# A helical minibinder against ribosomal protein bL21

The binder covered a largely β-strand surface of bL21, a protein of the bacterial large ribosomal subunit, where hydrophobic side chains lie beside polar ones and exposed backbone. All structures and outcomes here were computed, and none was checked by experiment.

Target: MYAVIETGGKQYRVSPGDTIVVETLAGDAGAAVEFDKVLAIGKDDGELVVGKDVAGAKVKGSIKGHDRAPKILVFKFKRKKQYKKTIGHRQNQTSVTIAEILA

Starting binder: NAIIRQYNRGVEFLEEAGKKEAYREAKREADRIKKEYRRAEKRGMSKKEEKAYEEMAKDFFFNVVNILNNQ

Folding the sequences together gives this model.
Amino acid sequence: MYAVIETGGKQYRVSPGDTIVVETLAGDAGAAVEFDKVLAIGKDDGELVVGKDVAGAKVKGSIKGHDRAPKILVFKFKRKKQYKKTIGHRQNQTSVTIAEILA
Amino acid sequence: NAIIRQYNRGVEFLEEAGKKEAYREAKREADRIKKEYRRAEKRGMSKKEEKAYEEMAKDFFFNVVNILNNQ
Repeated sequence: MYAVIETGGKQYRVSPGDTIVVETLAGDAGAAVEFDKVLAIGKDDGELVVGKDVAGAKVKGSIKGHDRAPKILVFKFKRKKQYKKTIGHRQNQTSVTIAEILA
Repeated sequence: NAIIRQYNRGVEFLEEAGKKEAYREAKREADRIKKEYRRAEKRGMSKKEEKAYEEMAKDFFFNVVNILNNQ
């Protein structure tokens, strides 16, 4: 059994035990998360359930961690030492481990 | 082949739901991409190319899900 969820404007096909990387969520590692925007449920017999039949479905998981863009040294001109002046603007991301699909 | 199967199932879902116009468009697109995939397969695909076809099939499936949810 799998679910198709939407979060951060993107879709993910998930099953219990999967780890997905989504747009940043609040919370520390281990915190419970719940995805309420379920677009579809794929059953083991190959049936795909959508629309009103998945209304109220939820996907529960937990935060595994946050991935932050690497910090790049910033050059400073006020001192004799020079630091590399480049700031990475990679988006922060959240890794989530999927625990269960409540349909 | 998992990629071919994913296109076939997506088209079938649209047909089963009675989405006739979406079915015709999806079938035409799936047939075109399957032909391109088979040509690439015969020439020998890199892992990068195979991954690109896998991502295309995933995107196709998500589009089918969105269509099924709209009305």

The binder, 71 residues long, met this surface with helices 1 and 3. Each round altered the template, meaning the best design so far, and was compared with it.

## Round 1: F to D at position 62

The binder's F62, on helix 3, lay against target V4, Q11, Y12 and R13. With aspartate there, the complex was predicted to form far less readily. No reliable pose emerged, probably because a short, charged side chain could not replace the ring's broad nonpolar surface.

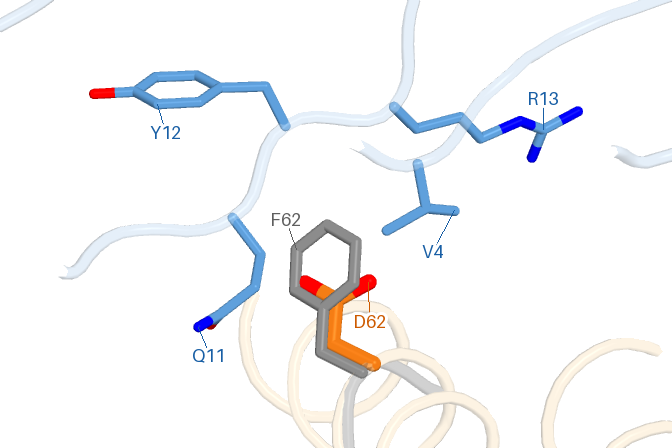
F to D at position 62 beside target V4, Q11, Y12 and R13, with the old side chain gray, the new one orange and the target blue. Only one of the repeated predictions is pictured each time, with dashes for its possible hydrogen bonds; the discussion ignores those that don't recur across predictions.

## Round 2: F to Q at position 13, F to Y at 62, V to F at 65

Besides F62, this round replaced binder F13, which rested on target L48, and V65, which touched target L39 and A40. Predicted affinity fell sharply, and the binder's placement became uncertain. Lost hydrophobic contact or crowding could have been responsible.

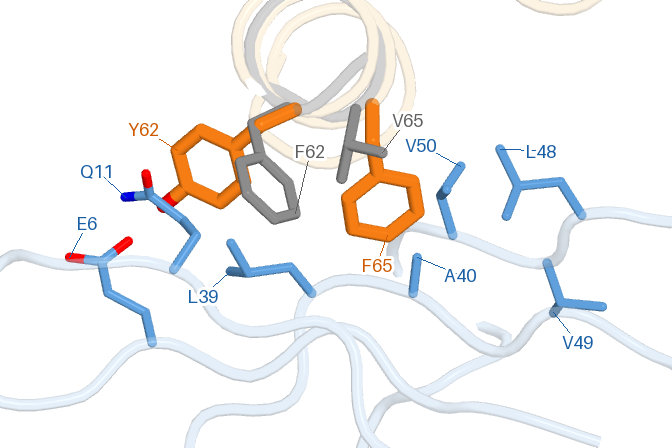
F to Y at position 62 and V to F at 65, with target residues including Q11, L39 and A40.

## Round 3: R to K at position 9, F to L at 13, F to Y at 61

Binder R9 hydrogen-bonded to the backbone of target G46, F13 touched L48, and F61 contacted target Y2 and L48. Modelled binding moved downward, with no dependable pose. Conservative as each substitution looked, together they may have disturbed the fit around L48.

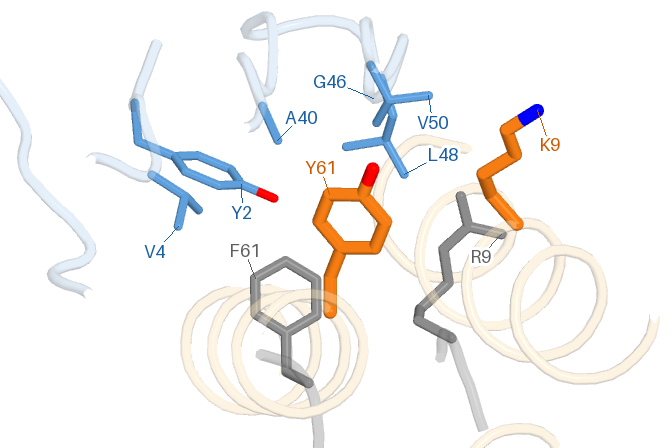
F to Y at position 61 and R to K at 9, near target Y2, G46 and L48.

## Round 4: R to L at position 9, F to Y at 61, F to W at 62

These substitutions involved the binder's bond to target G46 and both adjacent rings on helix 3. The complex was expected to form much less readily. Without a trustworthy pose, I could not separate the missing hydrogen-bond donor from the larger rings.

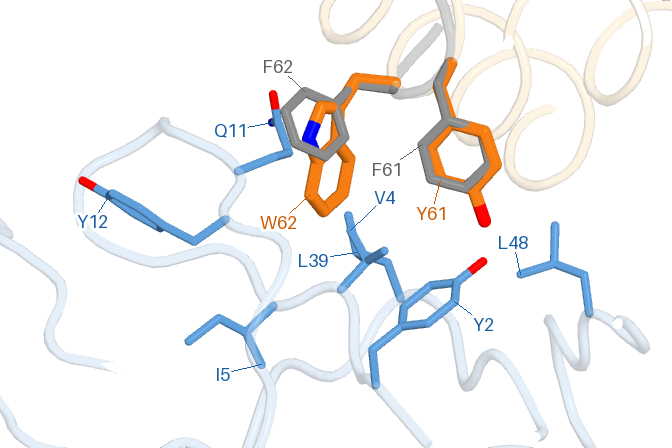
F to W at position 62 and F to Y at 61, near target Y2, V4, Y12 and L48.

## Round 5: Y to F at position 7, R to K at 9, N to D at 66

Binder Y7 had no lasting target contact, R9 bonded to G46, and N66 grazed target L39. Computed affinity fell, and the pose was unresolved. Lysine's shorter reach or the new negative charge might have contributed.

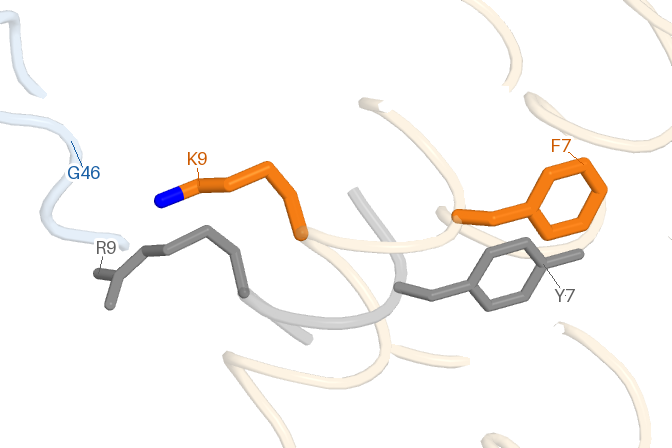
R to K at position 9 and Y to F at 7, with target G46.

## Round 6: L to F at position 68

Binder L68, on helix 3, leaned on target V50. In the model, binding moved neither up nor down, so the template stayed. The phenylalanine found no stable contact, and the binder shifted. Its A2 and R5 engaged target D45 and G46, perhaps offsetting the contacts lost from R9 to G46, F13 to L48 and F61 to Y2.

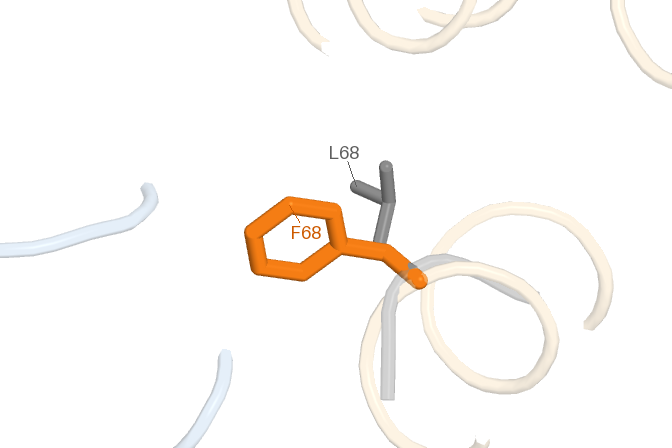
L to F at position 68, with no target residue close enough to draw.

## Round 7: F to L at position 62

Leucine alone replaced the binder ring lying on target V4, Q11, Y12 and R13. The complex was predicted to form far less readily and had no convincing pose. Hydrophobicity was apparently insufficient here without phenylalanine's size and flat shape.

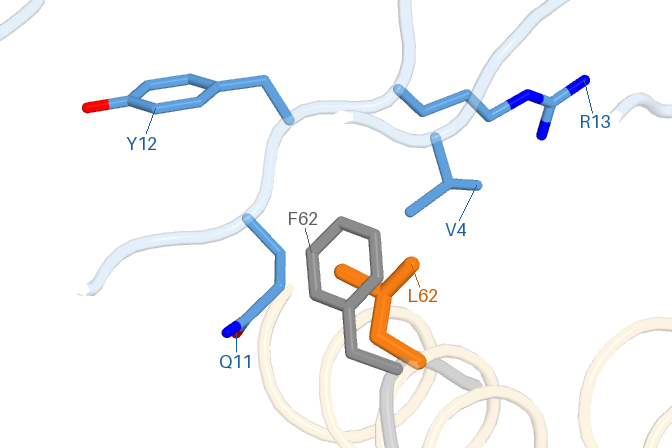
F to L at position 62, beside target V4, Q11, Y12 and R13.

## Round 8: N to Y at position 69

Binder N69, near the end of helix 3, hydrogen-bonded to the backbone of target L39 and G51. With tyrosine introduced, predicted affinity rose, and this design became the template.

Y69 kept those bonds and also pressed against L39, which probably explained the gain. The pose shifted too: binder A2 met target D45, and R5 formed a salt bridge and a backbone hydrogen bond with it. R9 lost its bond to G46, and L68 left V50.

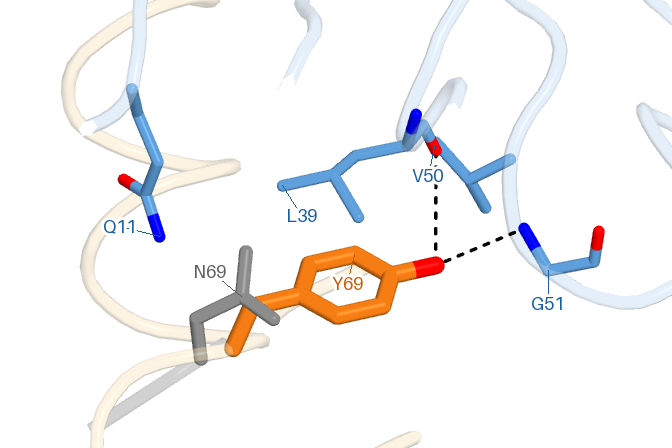
N to Y at position 69, with target Q11, L39, V50 and G51.

## Round 9: K to Y at position 20

Binder K20, on helix 2, made no persistent contact with the target. Modelled binding stayed about level, and the template was kept. Tyrosine made none either, presumably being too far from the interface to help.

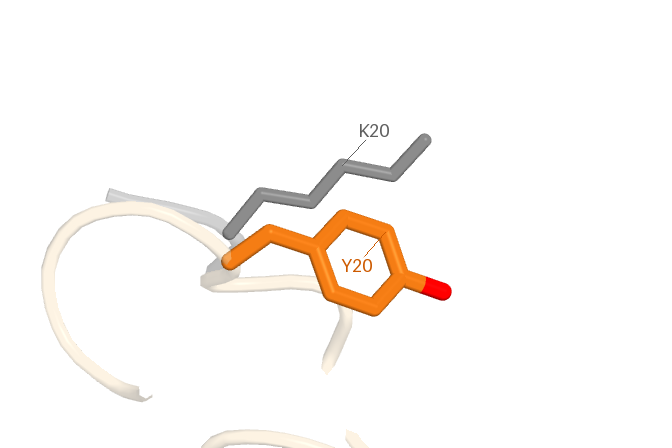
K to Y at position 20, with no target residue within drawing range.

## Round 10: A to H at position 2, R to Y at 9, Y to S at 69

Binder A2 touched target D45, R9 now lay along L48, and Y69 held L39 and G51. The complex was expected to form much less readily, and no firm pose was found. Serine probably could not span the gap as tyrosine had, though the helix 1 substitutions may also have hurt.

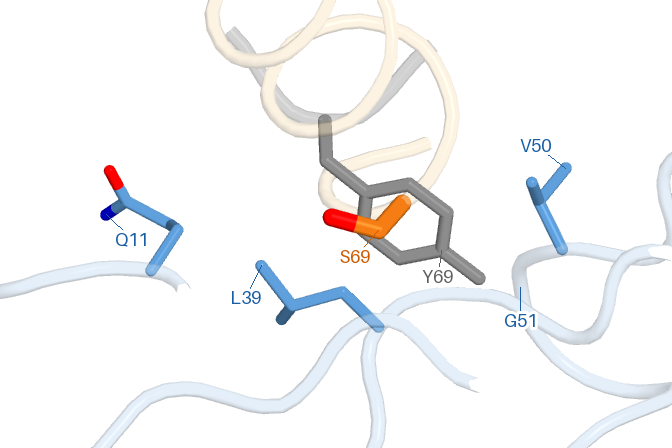
Y to S at position 69, with target Q11, L39, V50 and G51.

## Round 11: R to V at position 9

The binder's R9, on helix 1, rested against target L48. With valine introduced, computed affinity fell. Valine still touched L48, but binder A2 lost its contact with D45, R5 its salt bridge, and Q6 its contact with G46. A β-branched residue, less suited to a helix, may have unsettled this end of the binder.

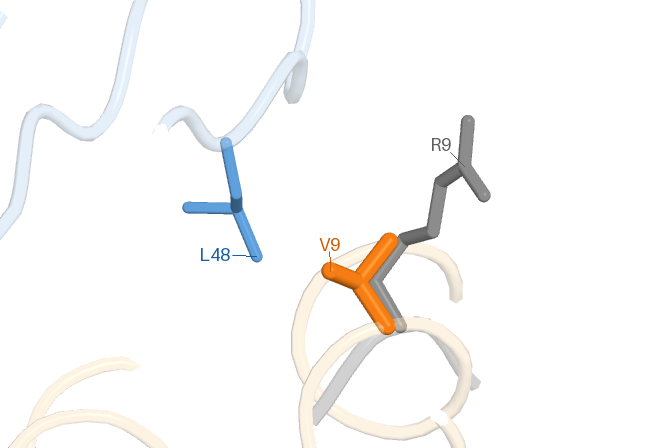
R to V at position 9, beside target L48.

## Round 12: F to Y at position 13, E to I at 55, F to L at 62

Binder F13 covered target L48 and V50, E55 formed a salt bridge with target R13, and F62 occupied its usual patch. Modelled binding moved steeply downward, leaving no credible pose. Leucine at 62 had been damaging alone and might have sufficed, although the salt bridge was removed as well.

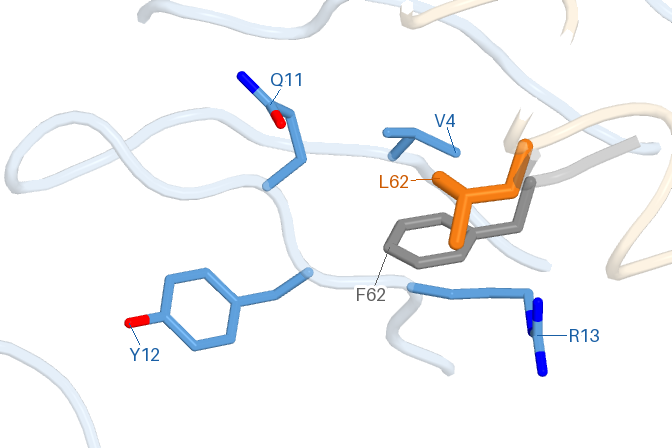
F to L at position 62, with target V4, Q11, Y12 and R13.

## Round 13: G to S at position 10, N to R at 66, N to S at 70

Binder G10 brushed target L48, N66 brushed Q11, and N70, in the tail after helix 3, hydrogen-bonded to Q11. The complex was predicted to form far more readily, and all three substitutions entered the template.

R66 now lay against Q11, S70 made no regular contact, and S10 still only skimmed L48. Binder A2 loosened from D45, while R5 lost its salt bridge and its contact with G46. Arginine's reach may have helped, as may replacing a flexible glycine within helix 1, but neither was tried alone.

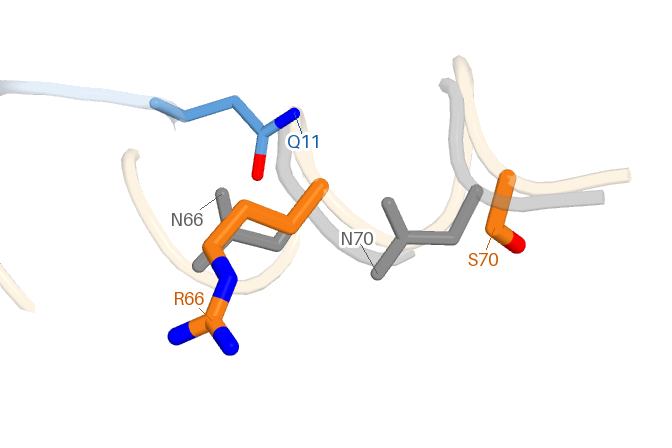
N to R at position 66 and N to S at 70, with target Q11.

## Round 14: A to P at position 2, K to R at 35, K to R at 42

Binder A2 lightly touched target D45 and G46, while both helix 2 lysines lacked consistent contacts. Predicted affinity held steady, so the template stood. Proline settled against D45, apparently to little benefit, and neither arginine engaged the target.

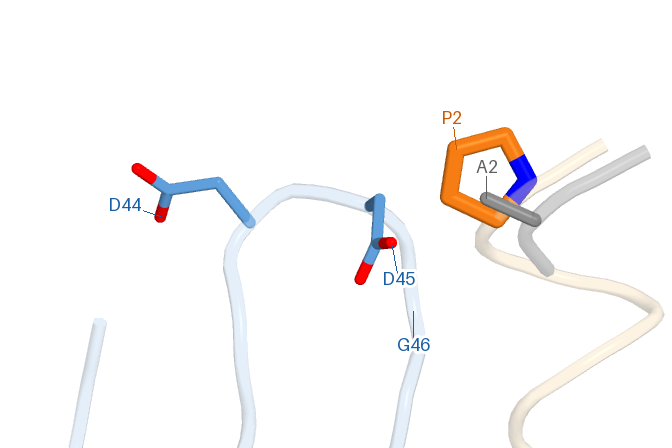
A to P at position 2, near target D44, D45 and G46.

## Round 15: A to P at position 2, Y to F at 7, K to R at 35

Of these binder residues, only A2 reached the target, faintly, at D45 and G46. Modelled binding was essentially unchanged, as was the template. P2 met D45, R5 regained its salt bridge and G46 contact, and Q6 hydrogen-bonded to target Y2. The contacts did not explain why these additions brought no gain.

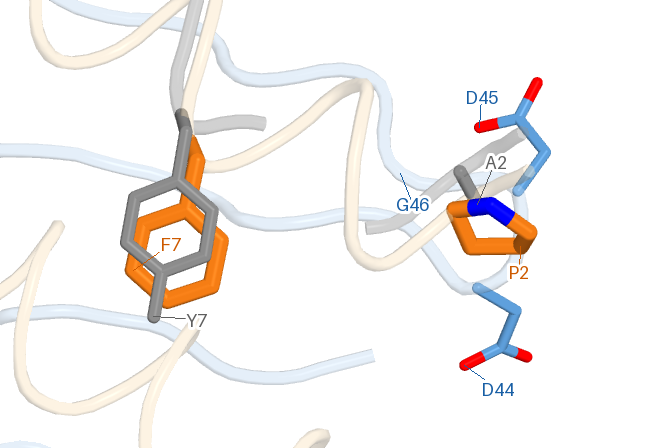
A to P at position 2 and Y to F at 7, with target D44, D45 and G46.

## Round 16: S to A at position 10, K to R at 35, Y to N at 69

Binder S10 grazed target L48, K35 had no regular partner, and Y69 engaged L39 and G51. The complex was predicted to form far less readily.

N69 kept the backbone bonds but lost the packing on L39, and A10 lost touch with L48. The binder shifted, restoring R9 to G46 and L68 to V50 while pulling R5 from D45 and Q6 from G46 and L48. This resembled round 8 in reverse, implicating the tyrosine, though position 10 may have contributed.

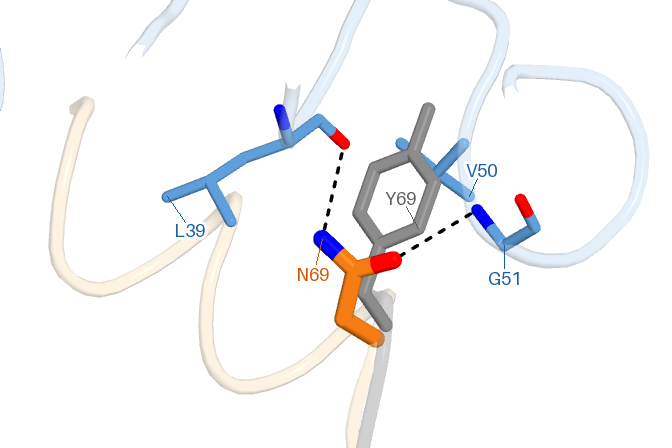
Y to N at position 69, with target L39, V50 and G51.

## What this target wants

The best design came from round 13 and carried S10, R66, Y69 and S70. It was predicted to bind far better than the starting design, with a confidently modelled interface.

Best binder: NAIIRQYNRSVEFLEEAGKKEAYREAKREADRIKKEYRRAEKRGMSKKEEKAYEEMAKDFFFNVVRILYSQ

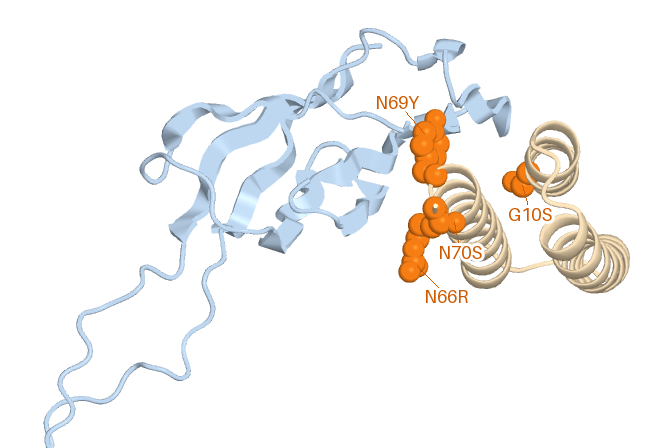
The final complex, with the target pale blue, the binder pale orange and side chains differing from the start as orange spheres.

The predictions favored phenylalanine at binder position 62, over target V4, Q11, Y12 and R13, and tyrosine at 69, combining packing on L39 with backbone hydrogen bonds. Both preferences had support from single substitutions. Binder F13, F61 and V65 completed the hydrophobic core over target Y2, V4, L39, A40, L48 and V50, although they were only ever changed alongside other residues.

Around that core, the favored design placed R9 along target L48, R66 against Q11, and acidic E55 and D59 against R13, despite the like charge of binder K58 nearby. Binder R5 bonded to the backbone of D45, and Q6 touched G46 and L48.

The predictions argued against aspartate or leucine at 62, valine at 9 and, less directly, short side chains at 69. Substitutions on helix 2 and extra contacts with target D45 offered no clear predicted advantage.